Mutations in a minibinder designed against a Paraburkholderia tail assembly chaperone

The target is a tail assembly chaperone from Paraburkholderia.

Target sequence: MPYVLAKNPTFTTLVRVVEPGTADDGSLETHEFTAEFKRLKRDEAEALMKSGQLAYVVLADVLVGWSGLKGEDGAVLPFTTQYRDALLQIPHAIVALWDAFLLNTSGAARKN

Starting binder sequence: SELARLRRGGRRILADARRRFGDRFNPPFLPLPPDPDDDDAWLAAATAAHLRELVDFYNYKRLRYRRR

Computed backbone of the complex, before any changes:
Amino acid sequence: MPYVLAKNPTFTTLVRVVEPGTADDGSLETHEFTAEFKRLKRDEAEALMKSGQLAYVVLADVLVGWSGLKGEDGAVLPFTTQYRDALLQIPHAIVALWDAFLLNTSGAARKN
Amino acid sequence: SELARLRRGGRRILADARRRFGDRFNPPFLPLPPDPDDDDAWLAAATAAHLRELVDFYNYKRLRYRRR
């Protein structure tokens, strides 16, 4: 397949959030959903990484959608700015989203 | 000062994170510098809010990998 210069403004990736389990035995729970992020060019990603902004501030700008994220009642939550901001108040979600975004935006995790 | 203490604590967290996690530790506001000698400059760019976020990343990574 020839390489085509892509103009797709976003990409999607799986996000896994690890949290302590509900049992009082030290178990862990893994929750998965698919996130859609802005696709940044290398120079844009570099500038963003040097900006000194907090992770949740950056994520509020680059997180533009999701699927499979569920609320307390098990219903799938639609992507809205209100639900986005609520998600970005959860430290484990912030870190998991950041890890997924960084993995797919820069080569830092692929140094080998 | 309080900020100086936070920076010293942050330096210890970065050293431990490098030892425990290597490339799997990704501080949110800057990429982990490839040379640990640059950690002081990295920490000097950080505010108290940045250092608190660093702690959140460190604690999450310890949780994530302590259980394997």
């Amino acid at each position: 397949m020839p390489y085509v210069l892509a103009k797709n403004p976003t990409f999607t990736t799986l996000v896994r959030v690890v949290e302590p389990g509900t049992a009082d035995d030290g178990s862990l729970e893994t929750h998965e959903f698919t996130a859609e992020f802005k696709r940044l060019k290398r120079d844009e990603a570099e500038a963003l990484m040097k900006s000194g902004q907090l992770a949740y501030v950056v994520l509020a700008d680059v997180l533009v959608g999701w699927s499979g994220l569920k609320g307390e009642d098990g219903a799938v939550l639609p992507f809205t700015t209100q639900y986005r901001d609520a998600l970005l108040q959860i430290p484990h979600a912030i870190v998991a989203l950041w890890d997924a975004f960084l993995l797919n935006t820069s080569g830092a995790a692929r140094k080998n | 000062s309080e900020l100086a203490r936070l920076r010293r604590g942050g330096r210890r967290i970065l050293a431990d994170a490098r030892r425990r996690f290597g490339d799997r530790f990704n501080p949110p506001f800057l990429p982990l510098p490839p040379d640990p000698d640059d950690d002081d400059a990295w920490l000097a760019a950080a505010t108290a809010a940045h250092l608190r976020e660093l702690v959140d990343f460190y604690n999450y990574k310890r949780l994530r990998y302590r259980r394997r």

All structures and effects on binding described here are inferred by computation, and none has been observed experimentally.

The first candidate carries P28I, in a binder loop, and is expected to be a weaker binder than the starting design. Neither sequence can be placed reliably on the target, so no contacts explain the cost of exchanging the rigid proline for isoleucine. The starting design remains the parent, the best design so far and the one that receives the next mutation.

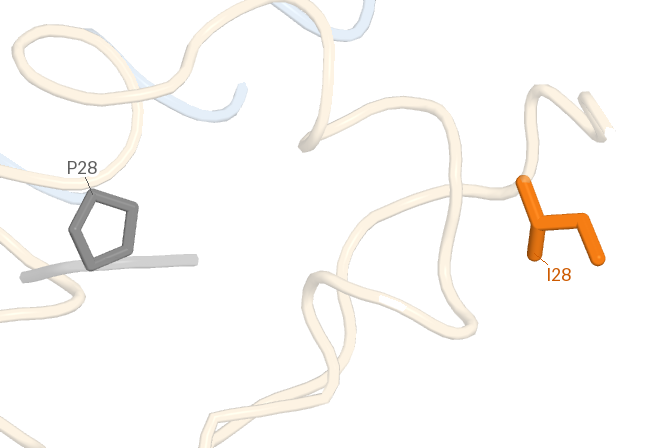
P28I, with the old binder laid onto the new pose and no target residue near enough to draw; close-ups show the old side chain in gray, the new one in orange and any target residues in blue. These views use one predicted model apiece and draw its polar contacts as dashes; some don't hold up in repeat predictions, and the text doesn't count them.

With R64K, in the binder's third helix, the design is expected to be a stronger binder. The parent has no well-defined position on the target, whereas this candidate adopts one in which Lys64 forms a salt bridge with target Asp99. Arginine and lysine are both positive, so the benefit may lie in how the smaller lysine tip fits beside the carboxylate. This candidate becomes the parent.

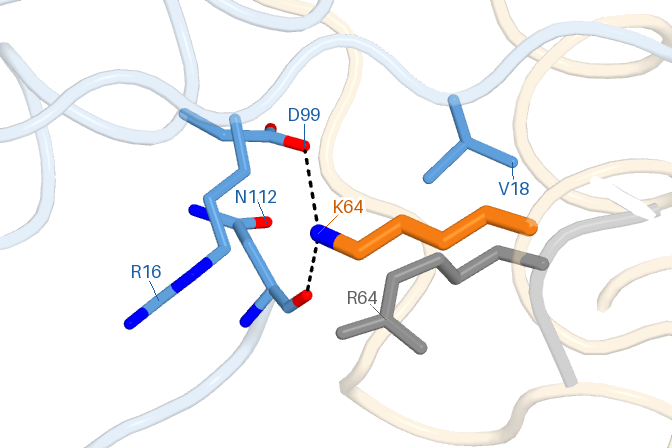
R64K, shown with target Arg16, Val18, Asp99 and Asn112.

A45R/T47S changes the binder's second helix and the loop after it, and a much stronger binder is expected. Neither position makes a persistent contact with the target before or after, so direct interactions do not explain the gain. The more polar pair might help the binder's fold or the way it leads into the third helix, but the two effects cannot be separated. Both mutations are carried forward with R64K in the new parent.

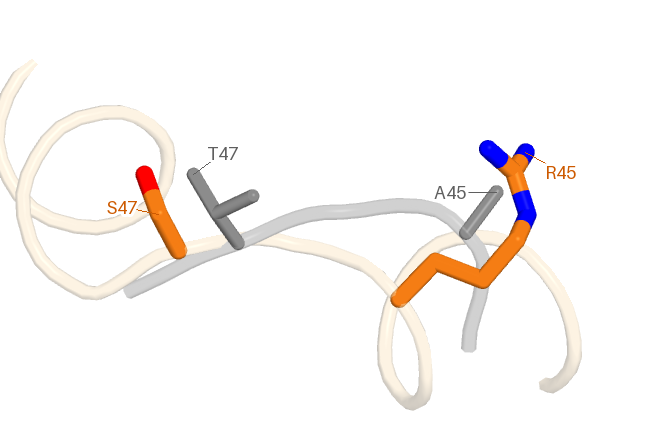
A45R/T47S, with no target residue close enough to be drawn.

H50Q, early in the third helix, is expected to give a much weaker binder. In the parent, His50 forms a hydrogen bond to the backbone of target Gly52 and rests against target Leu54; with glutamine, the binder's placement becomes uncertain. Glutamine can also form hydrogen bonds, which suggests that the shape of the histidine ring matters, holding a polar group in position while presenting a flat face to the leucine. The mutation is dropped.

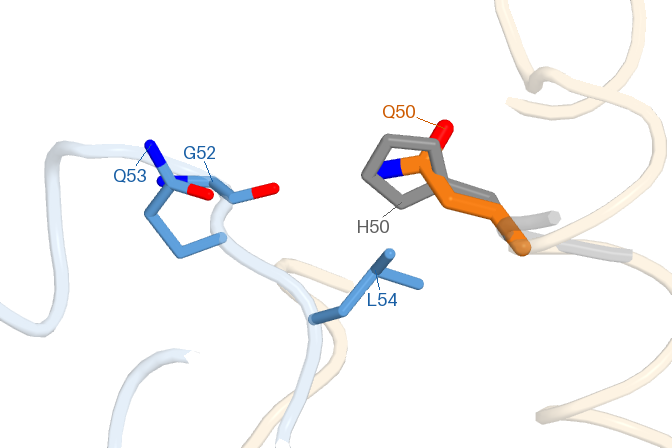
H50Q laid onto the parent's pose, beside target Gly52, Gln53 and Leu54.

The candidate Y60F/K64R, altered further along the same helix, is expected to be a far weaker binder. The parent's Tyr60 hydrogen-bonds to the backbone of target Val18 and lies against target Val18, His92 and Val95, while its Lys64 pairs with target Asp99. No reliable complex emerges for the candidate. Phenylalanine lacks the tyrosine hydroxyl, and K64R undoes an earlier favorable mutation, so either or both could be responsible. Neither is kept.

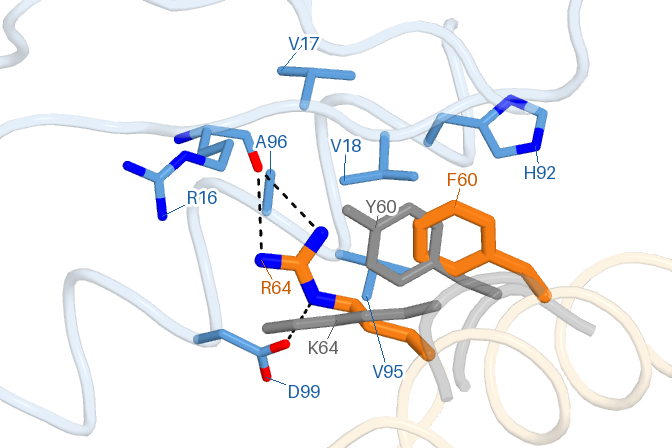
Y60F/K64R among target residues including Val18, His92, Val95 and Asp99.

E53K reverses a charge in the third helix, and the expected result is a much weaker binder. Binder Glu53 sits against target Leu54 and Ala55 and hydrogen-bonds to the backbone of target Ala55 and Tyr56. These residues lie where a target helix begins, a place where exposed backbone NH groups generally welcome a carboxylate. The charged lysine side chain cannot accept such bonds, which may be why the candidate has no settled binding mode. The parent is unchanged.

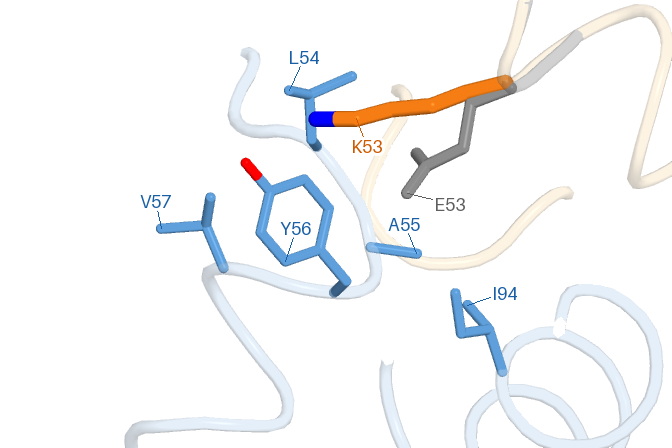
E53K superimposed on the parent's pose, with target Leu54, Ala55, Tyr56, Val57 and Ile94.

A much weaker binder is expected from F57R, in the middle of the third helix. The parent's Phe57 lies on a hydrophobic patch formed by target Ala55, Val95 and Trp98, and the arginine candidate cannot be positioned with confidence. Replacing an aromatic ring with a charged group probably sacrifices close packing and adds the cost of stripping water from that charge. Phenylalanine is retained.

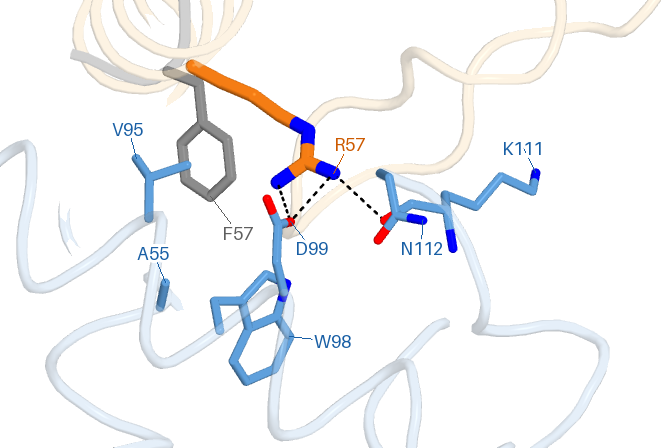
F57R with nearby target residues, including Ala55, Val95, Trp98 and Asp99.

F57Y adds only a hydroxyl to the same ring, and this candidate is also expected to be a far weaker binder than the parent. Tyr57 still touches target Val95 but no longer meets target Ala55 or Trp98. Elsewhere, binder Leu30 gains contact with target Gly52, and binder Lys64 loses its salt bridge to target Asp99. The interface appears to shift around the hydroxyl. Together with F57R, this suggests a snug site that prefers a wholly nonpolar side chain, and Phe57 stays.

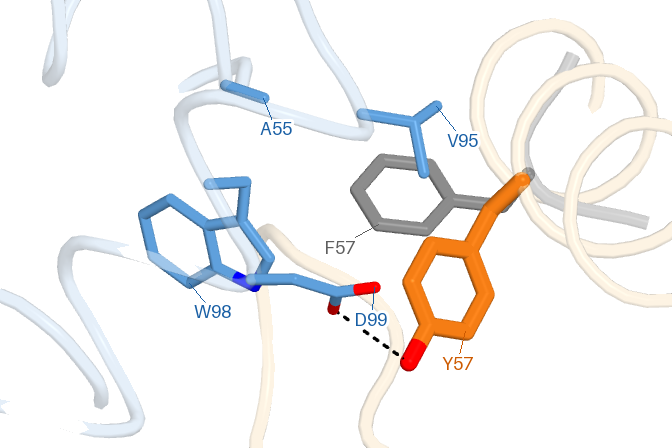
F57Y beside target Ala55, Val95, Trp98 and Asp99.

H50T/D56W combines two third-helix mutations and is expected to make a much weaker binder. In the parent, His50 engages target Gly52 and Leu54, and Asp56 lies against target Pro91; the candidate has no dependable placement. Threonine may be too short to reproduce the histidine's backbone hydrogen bond, and tryptophan may be too bulky beside the proline. The loss cannot be assigned to either alone, and both are discarded.

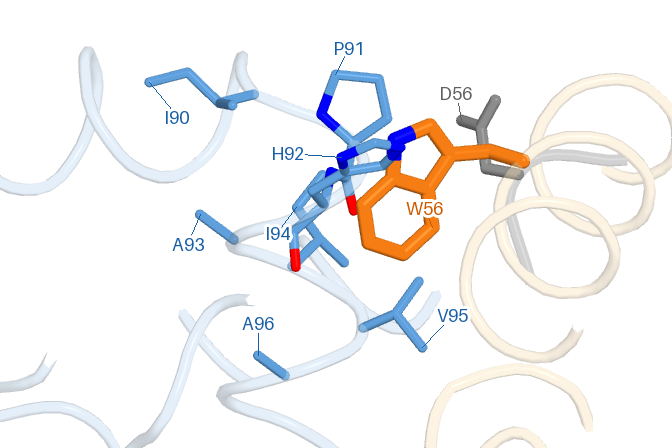
D56W from the H50T/D56W candidate, laid onto the parent's pose near target residues including Pro91, His92, Ile94 and Val95.

The single mutation D56R is expected to leave the design a far weaker binder. Where the parent's short aspartate meets target Pro91, no contacts can be assigned to arginine because the complex is poorly defined. Both replacements tried at this position are much larger than aspartate, so limited room is a plausible explanation, although loss of the negative charge fits equally well. The parent keeps Asp56.

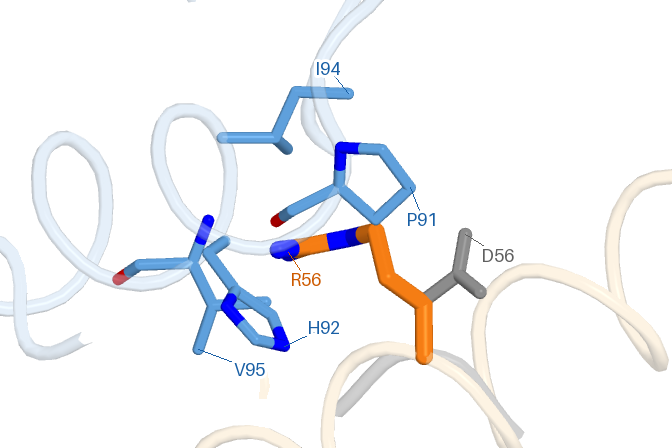
D56R overlaid on the parent's pose, with target Pro91, His92, Ile94 and Val95.

In the binder loop, P28F is expected to produce a much weaker binder. The parent's Pro28 nestles against target Ala55 and Trp98, whereas Phe28 touches target Met49 and Trp98. The changes spread further: binder Asn26 loses its backbone hydrogen bond to target Trp98 and its contact with target Leu102, and binder Lys64 no longer pairs with target Asp99. Since isoleucine is also unfavorable in the starting design, proline probably contributes a compact loop shape that larger hydrophobic residues do not preserve. It remains in place.

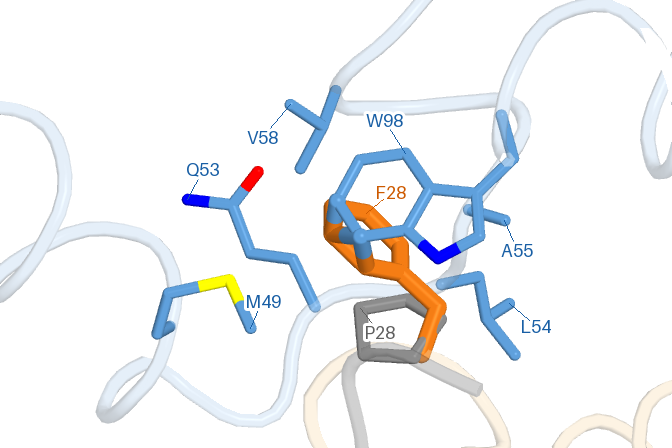
P28F with target residues including Met49, Ala55 and Trp98.

The candidate bearing K61R, which keeps a positive charge in the third helix, is expected to be a much weaker binder. Both Lys61 and its arginine replacement form a salt bridge with target Asp99, so the contacts do not account for the difference. Preserving a charge pair is evidently no guarantee of preserving predicted affinity, and the mutation is not adopted.

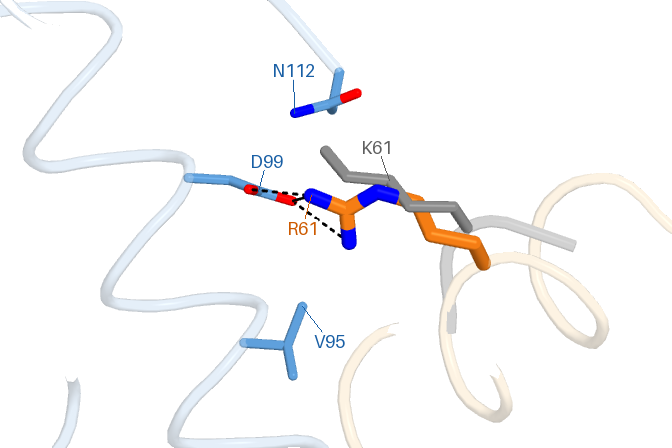
K61R next to target Val95, Asp99 and Asn112.

For K64Y, about one helical turn further on, the expectation is a far weaker binder. Neutral tyrosine cannot replace the salt bridge from binder Lys64 to target Asp99, and the candidate finds no clear position on the target. Lost charge is a likely contributor, but arginine is also less favorable here, so the slender, flexible shape of lysine probably counts as well. Lys64 is kept.

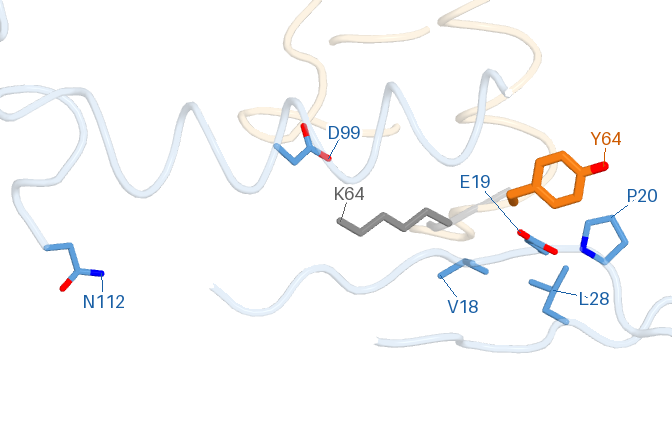
K64Y with target Val18, Glu19, Pro20, Leu28, Asp99 and Asn112.

E53T/L63F alters well-separated parts of the third helix and is expected to yield a much weaker binder. The parent's Glu53 bonds to the backbone of target Ala55 and Tyr56, while its Leu63 fits against the target's strand residues Val18, Glu19, Pro20 and Leu28. How the candidate would dock is unresolved. Threonine lacks the reach and charge of glutamate, and a rigid phenyl ring may suit the strand surface less well than leucine, but neither effect is isolated. The parent stands.

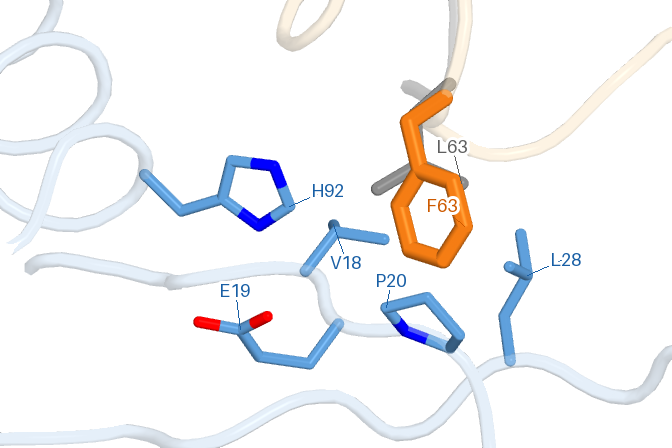
L63F from the E53T/L63F candidate, laid onto the parent's pose with target Val18, Glu19, Pro20, Leu28 and His92.

With K61F in the third helix, the candidate is expected to be a weaker binder. The salt bridge from binder Lys61 to target Asp99 gives way to a nonpolar contact between Phe61 and target Val95. That packing may partly compensate for the lost lysine, although the contacts leave unexplained why the predicted penalty is smaller than for arginine, which keeps the bridge. The mutation is set aside.

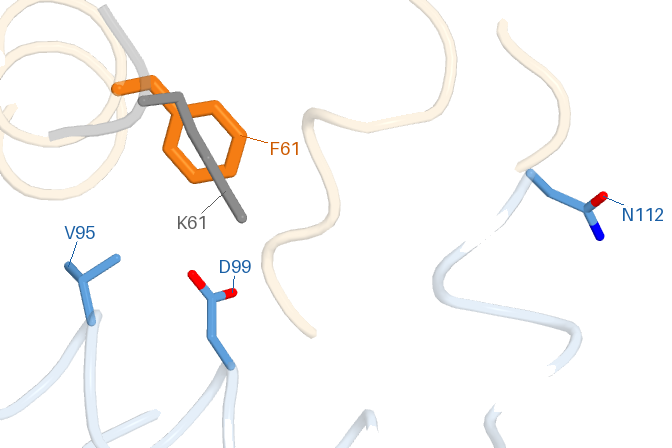
K61F alongside target Val95, Asp99 and Asn112.

A4E, in the binder's first helix, is expected to leave binding strength about the same. Neither alanine nor glutamate makes a lasting contact with the target, consistent with a position outside the interface that can tolerate an added charge. The parent is retained.

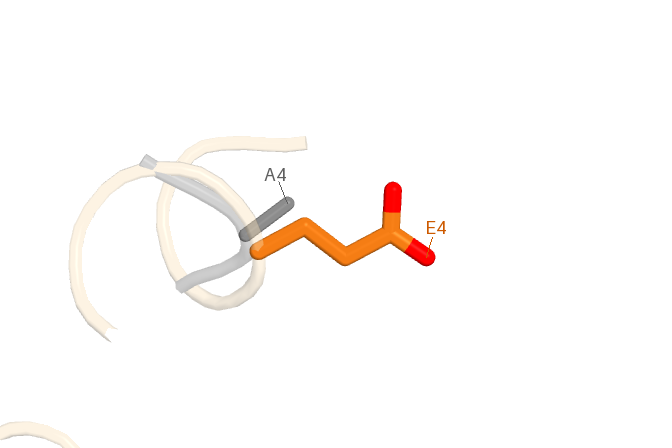
A4E, with no target residue within drawing range.

The best design overall is the starting sequence with A45R/T47S/R64K. It is expected to be a much stronger binder than the starting design, and its interface is predicted with confidence.

Final binder sequence: SELARLRRGGRRILADARRRFGDRFNPPFLPLPPDPDDDDAWLARASAAHLRELVDFYNYKRLKYRRR

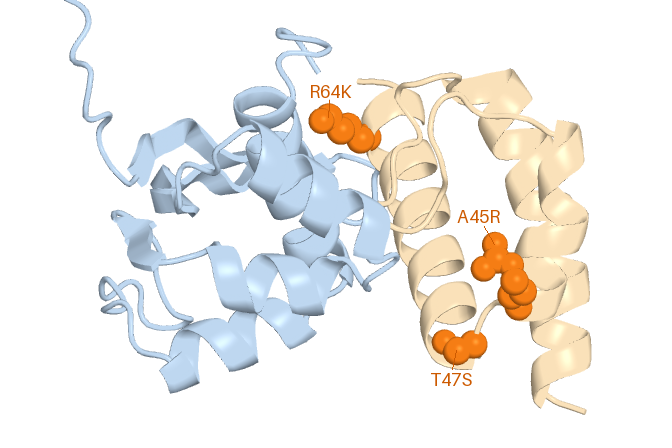
The whole final complex, with the target in pale blue, the binder in pale orange and the side chains that differ from the start as orange spheres.

The predictions favor a binder whose third helix combines closely fitted packing with hydrogen bonds to the target's backbone. At the center, they prefer the nonpolar ring of binder Phe57 against target Ala55, Val95 and Trp98. To one side, binder His50 offers a polar ring to target Gly52 and Leu54, and binder Glu53 offers a carboxylate to the backbone of target Ala55 and Tyr56. To the other, binder Tyr60 and Leu63 cover the surface around target Val18, though neither is mutated on its own. Small side chains complete this face, with binder Ala49 on target Leu54 and binder Asp56 on target Pro91.

Opposite target Asp99, the predictions favor lysine specifically at binder positions 61 and 64. They also favor proline at binder position 28, in a loop that brings binder Asn26 to target Trp98 and Leu102 and binder Phe29 to target Gly52. Binder Arg45 and Ser47 are favored as a pair despite having no steady contact with the target. The changes to avoid in the binder, on this computed evidence, are added polarity at 57, glutamine at 50, charge reversal at 53 or 56, larger hydrophobic residues at 28, and arginine or aromatic residues at 61 or 64.